How do you grip a protein surface that is partly greasy and partly charged? This site on a cyanobacterial blue (type 1) copper domain-containing protein offers strands that mix hydrophobic and small polar side chains, next to an acidic loop. Our binder is a nanobody, numbered sequentially rather than by an antibody scheme. All structures and binding outcomes here are computed, not measured at the bench.

Target: MVRAKTIVKSLLAVVALTGLAACQTELEVPNDAVSGDGTVDENVMLNTQPTISVAMNAEGREFSLDGDEEANPTLSVPQGSMVEVTFCSTGGTHDWVVDELNVATEQVSDGDECSTVQFTADQVGEFEYYCSVGNHREEGMVGVLIVE

Starting nanobody: QVQLQESGGGLVQPGGSLRLSCAASGFTFSGYAIGWFRQAPGKEREFVAASNWLGTYKNYADSVKGRFTISTDNAKNTVYLQMNSLNSGDTAVYYCAANNNYFDVTPDEGRYDYWGQGTQVTVSS

The predicted pose of the binder on its target:
């Protein structure tokens, strides 16, 4: 019966974000089964696929996690997670692209709204993420996404 | 309902060790960065350590580096704080907290969305 819109494991945050009434339809918490059974298993608490939220910025030829200075960081996420990348520019025009996963943000410029994309990290491996704008990739605007 | 529950606190002598645990109910830690904070009587709450679930990003306060270790156990949905070489300055209530931003191992307590009730650690001779 219940299904969660899992933009965020904010099913937990959804509980905390009950003020998002606009989308909040009807959810029931607390069990620990996975989807598929149980009638889709509302006897499950918030047993939705875990959502990994990543806040990524770009400036120059470097990506960085929000609040961190490391350039082009390696990102390790668990297999099976739903990953949501919120991508913003703090200088210049950039995007965030992972070819093997068929994921690409919109291009964003400094001062624009951020671009958000989601994908399921179901293939174990190491994948390049990069900026496709101009020659940024060739200039080293790349990093590694590890699904493990 | 989301709950974090710390355990493992208690009375310990200087130089001793304790391991704190934080278990979650109502959600799984696997999508979060998890932090430990502490508050001594009459003081502001301060950062101790944080890690994303996989342990690929970690941060420790300078006062605990080399003495405290944060770790996780996926099978038990549990985070640990191993505290060694304890001294009286480590006496505090210790809190576990979770941050929706998976890689955000910040000392800024305002970025943590969920908090436990705390467990008392007392170091006294």
């Amino acid at each position: 019966m219940v299904r969660a819109k899992t933009i965020v494991k904010s099913l937990l945050a959804v509980v905390a974000l009950t003020g998002l009434a606009a989308c909040q339809t009807e959810l029931e918490v607390p069990n620990d089964a996975v989807s598929g059974d149980g009638t889709v298993d509302e006897n499950v608490m918030l047993n939705t696929q875990p959502t990994i939220s990543v806040a990524m910025n770009a400036e120059g030829r470097e990506f960085s996690l929000d609040g961190d200075e490391e350039a082009n960081p390696t990102l390790s996420v668990p297999q099976g997670s739903m990953v949501e990348v919120t991508f913003c520019s703090t200088g210049g025009t950039h995007d965030w692209v992972v070819d093997e996963l068929n994921v690409a943000t919109e291009q964003v410029s400094d001062g624009d709204e951020c671009s958000t994309v989601q994908f399921t990290a179901d293939q174990v491996g190491e994948f390049e993420y990069y900026c496709s704008v101009g020659n940024h990739r060739e200039e080293g605007m790349v990093g590694v996404l590890i699904v493990e | 309902q989301v709950q974090l529950q710390e355990s493992g606190g208690g009375l310990v002598q200087p130089g001793g060790s304790l391991r704190l645990s934080c278990a979650a109910s109502g959600f799984t830690f696997s999508g979060y960065a998890i932090g430990w904070f502490r508050q001594a009587p009459g003081k502001e709450r301060e950062f101790v350590a944080a890690s994303n679930w996989l342990g690929t990003y970690k941060n420790y306060a300078d006062s605990v580096k080399g003495r405290f270790t944060i770790s996780t156990d996926n099978a038990k949905n549990t985070v640990y704080l191993q505290m060694n070489s304890l001294n009286s300055g480590d006496t505090a209530v210790y809190y576990c907290a979770a941050n929706n931003n998976y890689f955000d191992v910040t000392p800024d307590e305002g970025r943590y969305d969920y908090w436990g009730q705390g467990t008392q650690v007392t170091v006294s001779s």

Each candidate is built on the best design so far, the baseline, and compared with it.

Q: Would Y to I at position 102, with F to G at position 103, impair recognition of the target?

A: Yes, recognition is predicted to suffer. In CDR3, Y102 rests on target I52 and makes a backbone hydrogen bond with S53, while F103 nestles among target V54, L65, L75, S76 and V77. The candidate has no reliable placement, plausibly because removing both rings strips away hydrophobic contact.

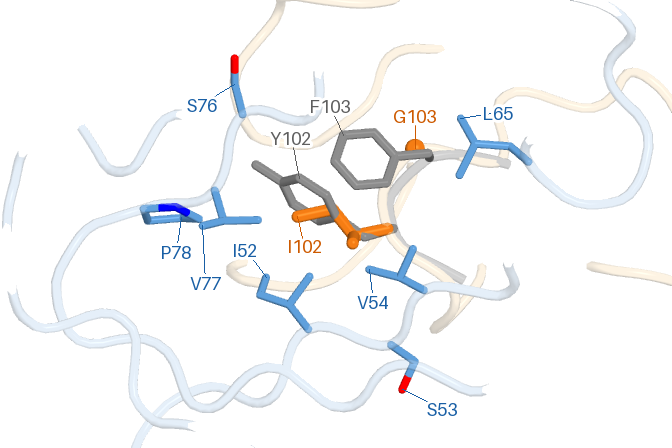
Y to I at 102 and F to G at 103, overlaid on the baseline pose near target I52, V54 and L65, with old side chains gray, new ones orange and target residues blue. The close-ups each come from a single predicted structure, whose polar contacts are dashed; a bond that most other predictions lack is treated as absent in the text.

Q: Tighter, looser or the same with S to K at position 30?

A: Looser, by prediction. S30 in CDR1 only grazes target P50 and I52, yet with lysine the model cannot settle on a pose. Such light contacts don't explain the loss.

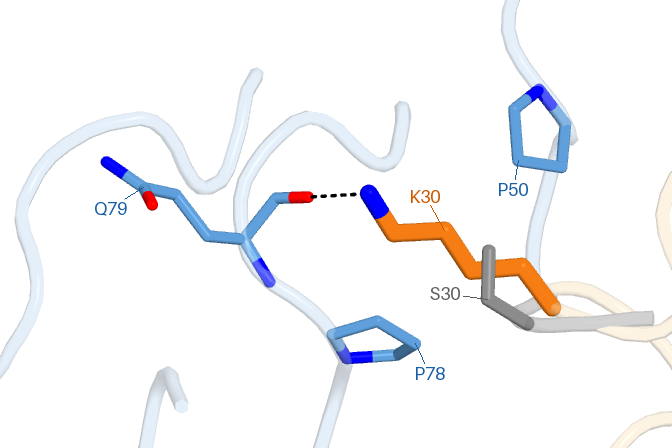
S to K at 30, near target P50, P78 and Q79.

Q: Does G to R at position 31, with Y to A at position 32, help the binder stick?

A: No, predicted binding worsens. G31 skims target T51 and I52, and its CDR1 neighbor Y32 makes no lasting contact. Placement becomes uncertain: arginine may crowd the interface, or alanine may leave the loop less supported.

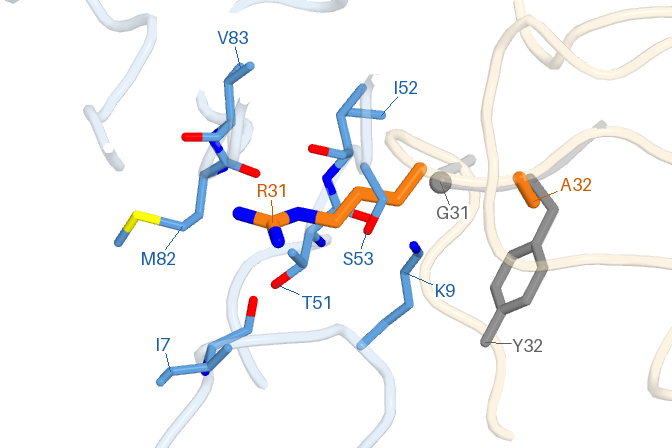
G to R at 31 and Y to A at 32, overlaid on the baseline pose near target T51 and I52.

Q: How would you characterize F to L at position 103?

A: Predicted binding is impaired, and no dependable pose remains. Leucine is still hydrophobic, so the patch around target V54, L65 and V77 seems to need phenylalanine's size and flat shape too.

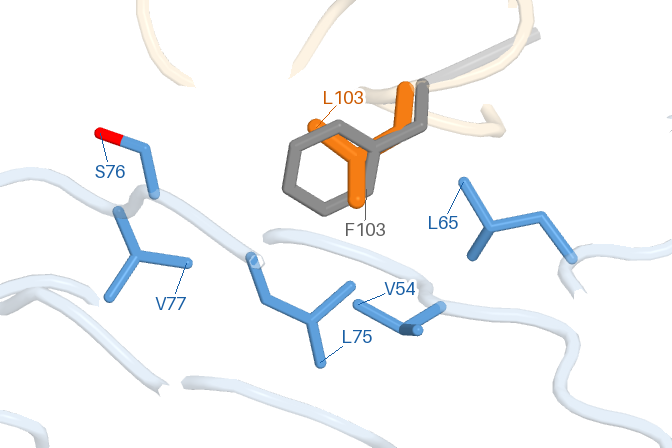
F to L at 103, among target V54, L65, L75, S76 and V77.

Q: Keep or cut G to E at position 55, with N to Y at position 101?

A: Keep: predicted binding improves greatly, making this the baseline. N101 in CDR3 only brushes target S53, whereas Y101 lies along S53, V54 and A55 in a shifted pose. Binder position 55, in CDR2, has no stable contact before or after. A ring covering more strand is the likely explanation, though the substitutions are not separated.

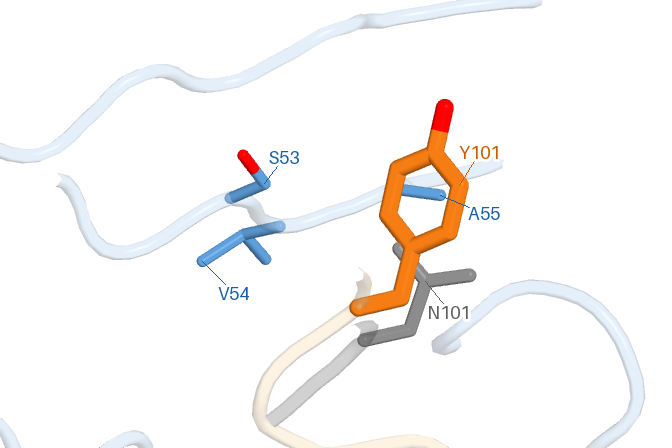
N to Y at 101, beside target S53, V54 and A55.

Q: Is Y to N at position 101, with F to Y at position 103, bad news?

A: Yes, predicted binding falls sharply, with no trustworthy pose. Asparagine gives up the ring covering target S53 to A55, while tyrosine brings a hydroxyl to a largely nonpolar patch. Either could be costly.

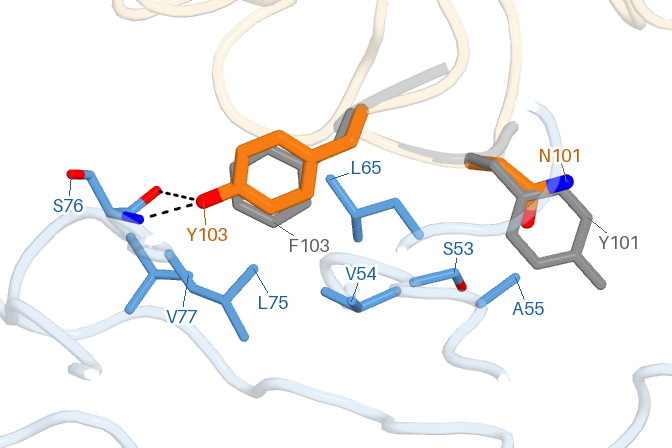
Y to N at 101 and F to Y at 103, near target S53, V54, A55 and L65.

Q: True or false: L to I at position 54, with Y to R at position 101, impairs recognition?

A: True, and severely in the model, which loses the pose. Binder L54 in CDR2 leans on target S76, V77, P78 and E148. Isoleucine branches closer to the backbone and may fit there poorly, while arginine at 101 replaces a strand-covering ring with a flexible charge.

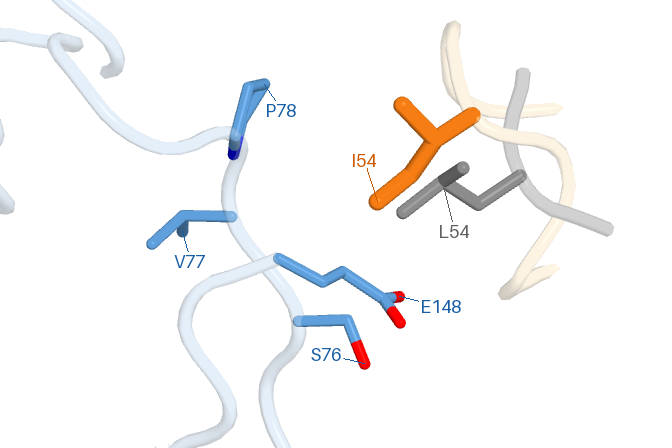
L to I at 54, beside target S76, V77, P78 and E148.

Q: What's the verdict on T to M at position 28, with G to L at position 31?

A: Much looser, by prediction. In CDR1, T28 lightly meets target M45 and P50, and G31 skims P50 to I52. The bulkier pair cannot be placed reliably, which may mean this edge has little spare room.

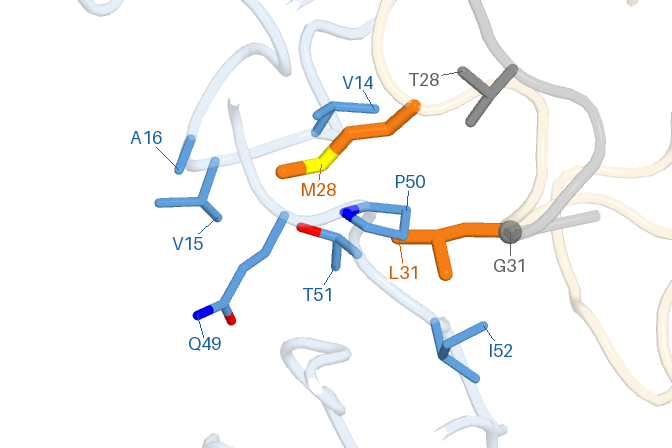
T to M at 28 and G to L at 31, overlaid on the baseline pose near target P50, T51 and I52.

Q: Does Y to R at position 57 make the binder stick better?

A: Yes, predicted binding improves, and this becomes the baseline. Y57 in CDR2 sits against target L65. As the pose shifts, arginine keeps that contact and adds salt bridges to target D68 and E70. Its hydrocarbon stem apparently suits the leucine while its positive tip suits the acidic loop.

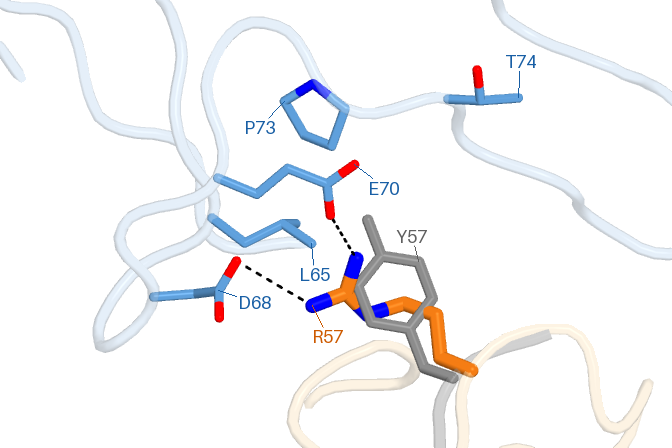
Y to R at 57, near target L65, D68 and E70.

Q: What happens with L to F at position 54 and F to Y at position 103?

A: Predicted binding is badly impaired, and the pose becomes uncertain. A rigid ring may not fit leucine's place beside target V77 and P78, and the hydroxyl at 103 again faces greasy neighbors. The blame cannot be divided.

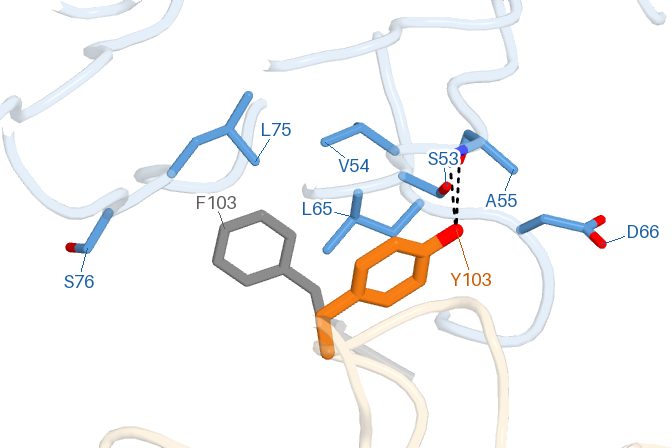
F to Y at 103, near target V54, L65 and L75.

Q: What's the call on F to S at position 27, with S to K at position 30?

A: Keep: predicted binding improves, and the pair joins the baseline. The pose shifts, but CDR1 position 27 still lacks a lasting contact, and K30 grazes target P50 and I52 just as serine does. The contacts don't explain the gain. The same lysine hurts the starting design, so its effect may depend on the surrounding sequence.

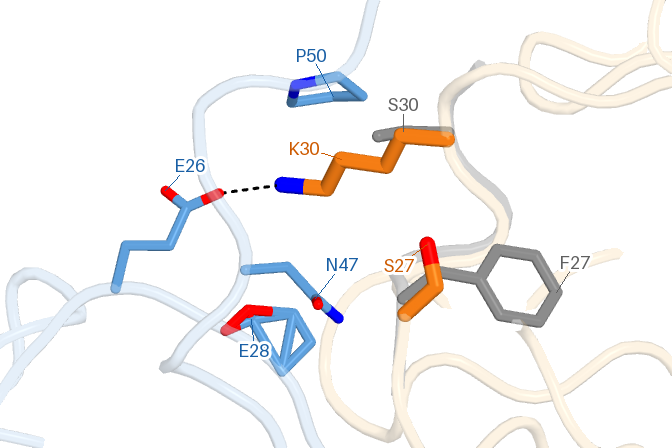
F to S at 27 and S to K at 30, with the old binder overlaid on the new pose, near target E26, E28, N47 and P50.

Q: Is N to T at position 100, with D to S at position 104, bad news?

A: Yes, predicted binding drops steeply. In CDR3, T100 keeps asparagine's faint contact with target S53 and adds one with K5, while position 104 holds no steady contact either way. The pose moves and binder F103 loses target S76, suggesting an indirect effect through loop shape.

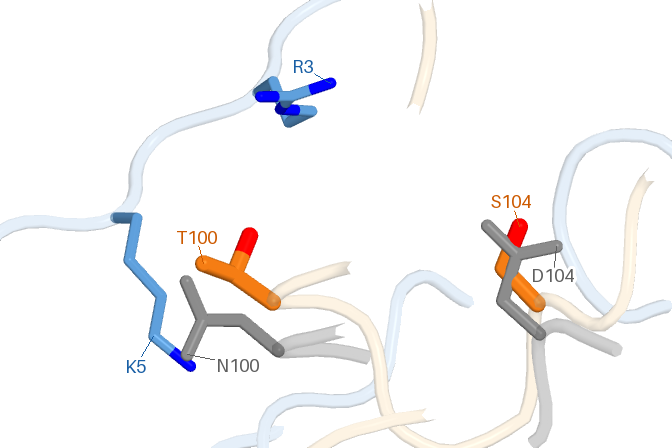
N to T at 100 and D to S at 104, with target R3 and K5.

Q: Would Y to H at position 102, with R to N at position 111, impair recognition?

A: Yes, heavily, according to the model, which finds no convincing placement. R111 in CDR3 forms a salt bridge with target D66 that neutral asparagine cannot replace. Histidine also offers target I52 a smaller, more polar ring.

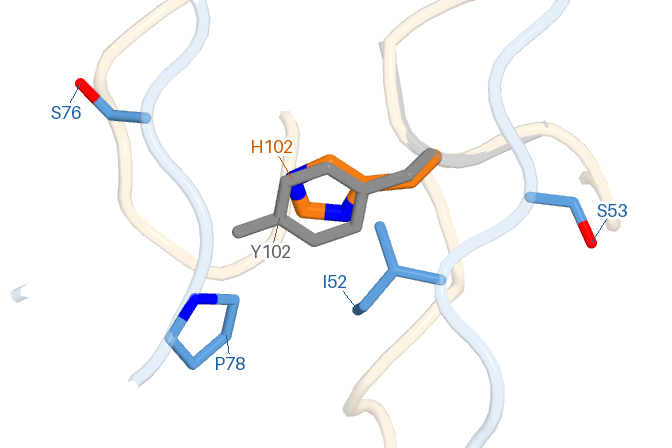
Y to H at 102, overlaid on the baseline pose near target I52 and S53.

Q: Tighter, looser or the same with N to T at position 100 alone?

A: About the same, by prediction, so the baseline stays. The pose shifts, but threonine brushes target S53 much as asparagine does. This points to D to S at position 104, alone or in combination, as the cause of the earlier drop.

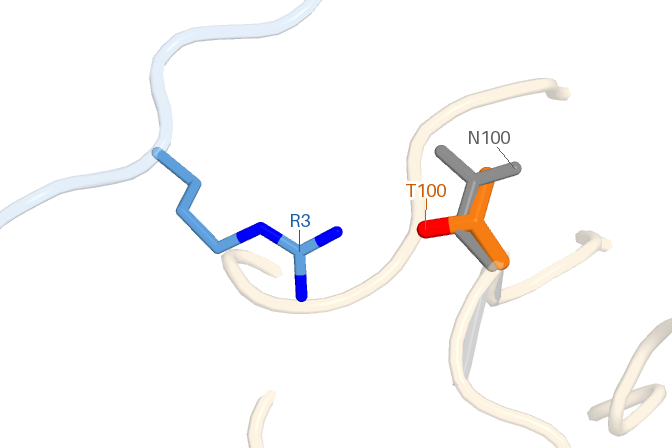
N to T at 100, with the old binder overlaid on the new pose, and target R3.

Q: Does G to D at position 31, with Y to F at position 102, help the binder stick?

A: No, predicted binding is far worse, with no secure pose. Aspartate puts bulk and charge where glycine skims target P50 to I52, and phenylalanine removes the hydroxyl from the ring beside I52.

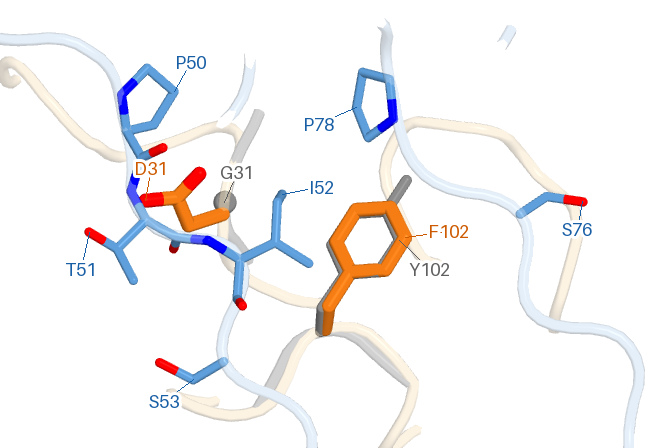
G to D at 31 and Y to F at 102, overlaid on the baseline pose near target P50, I52 and S53.

Q: How does Y to F at position 102 fare alone?

A: Predicted binding is impaired. The pose shifts, yet F102 retains the contact with target I52 and the backbone hydrogen bond to S53, so the contacts don't reveal why the hydroxyl matters. The loss is smaller than in the previous candidate, suggesting that aspartate at 31 adds harm of its own.

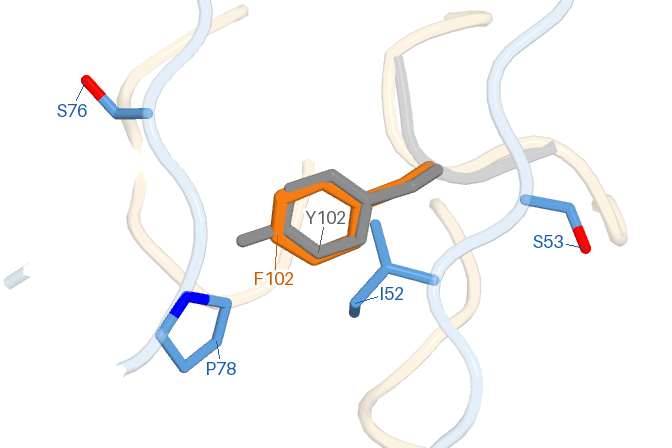
Y to F at 102, near target I52, S53, S76 and P78.

Q: Keep or cut L to M at position 54, with Y to W at position 102?

A: Cut: predicted binding worsens greatly, and placement is unreliable. Flexible methionine may fit target S76 to P78 less snugly than leucine, and tryptophan may be too large beside I52.

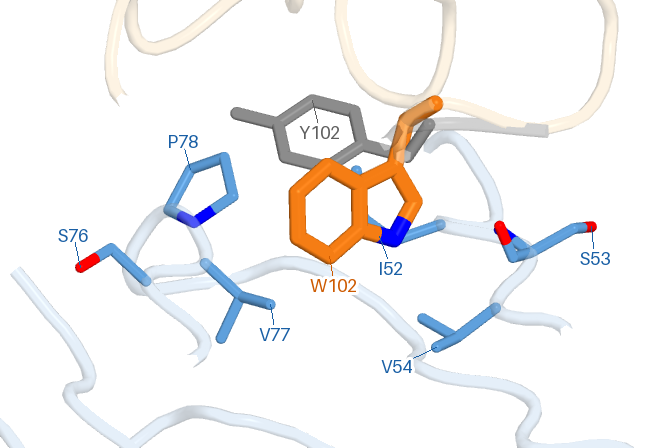
Y to W at 102, overlaid on the baseline pose near target I52, S53 and V54.

The best design carries S27, K30, E55, R57 and Y101. It is predicted to bind far better than the start, with a confidently modelled interface.

Final nanobody: QVQLQESGGGLVQPGGSLRLSCAASGSTFKGYAIGWFRQAPGKEREFVAASNWLETRKNYADSVKGRFTISTDNAKNTVYLQMNSLNSGDTAVYYCAANNYYFDVTPDEGRYDYWGQGTQVTVSS

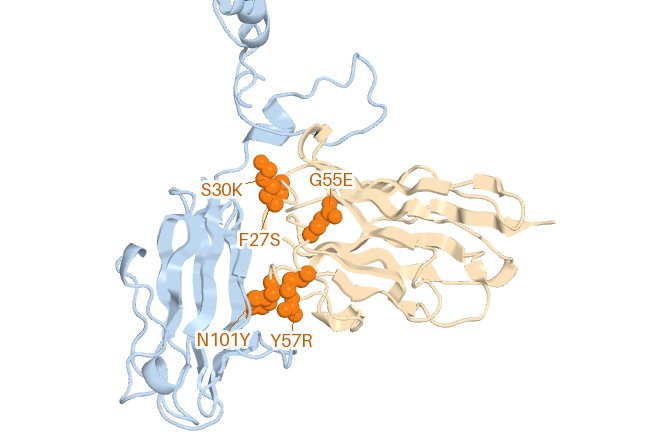
The final complex, with the target pale blue, the binder pale orange and the changed side chains as orange spheres.

So what does this target want? The predictions favor three aromatic residues in CDR3: Y101 along target S53 to A55, Y102 against I52 with a backbone bond to S53, and F103 in the patch around V54, L65 and V77. Binder L54 and T56 cover the target's S76 region, and T28 rests on P50. At the acidic loop, the predictions favor long positive side chains, with R57 reaching target D68 and E70, and R111 reaching D66.

They argue against even conservative substitutions at binder positions 102 and 103. Replacing L54, G31, D104 or R111 also looks risky, although those changes are only tested in pairs.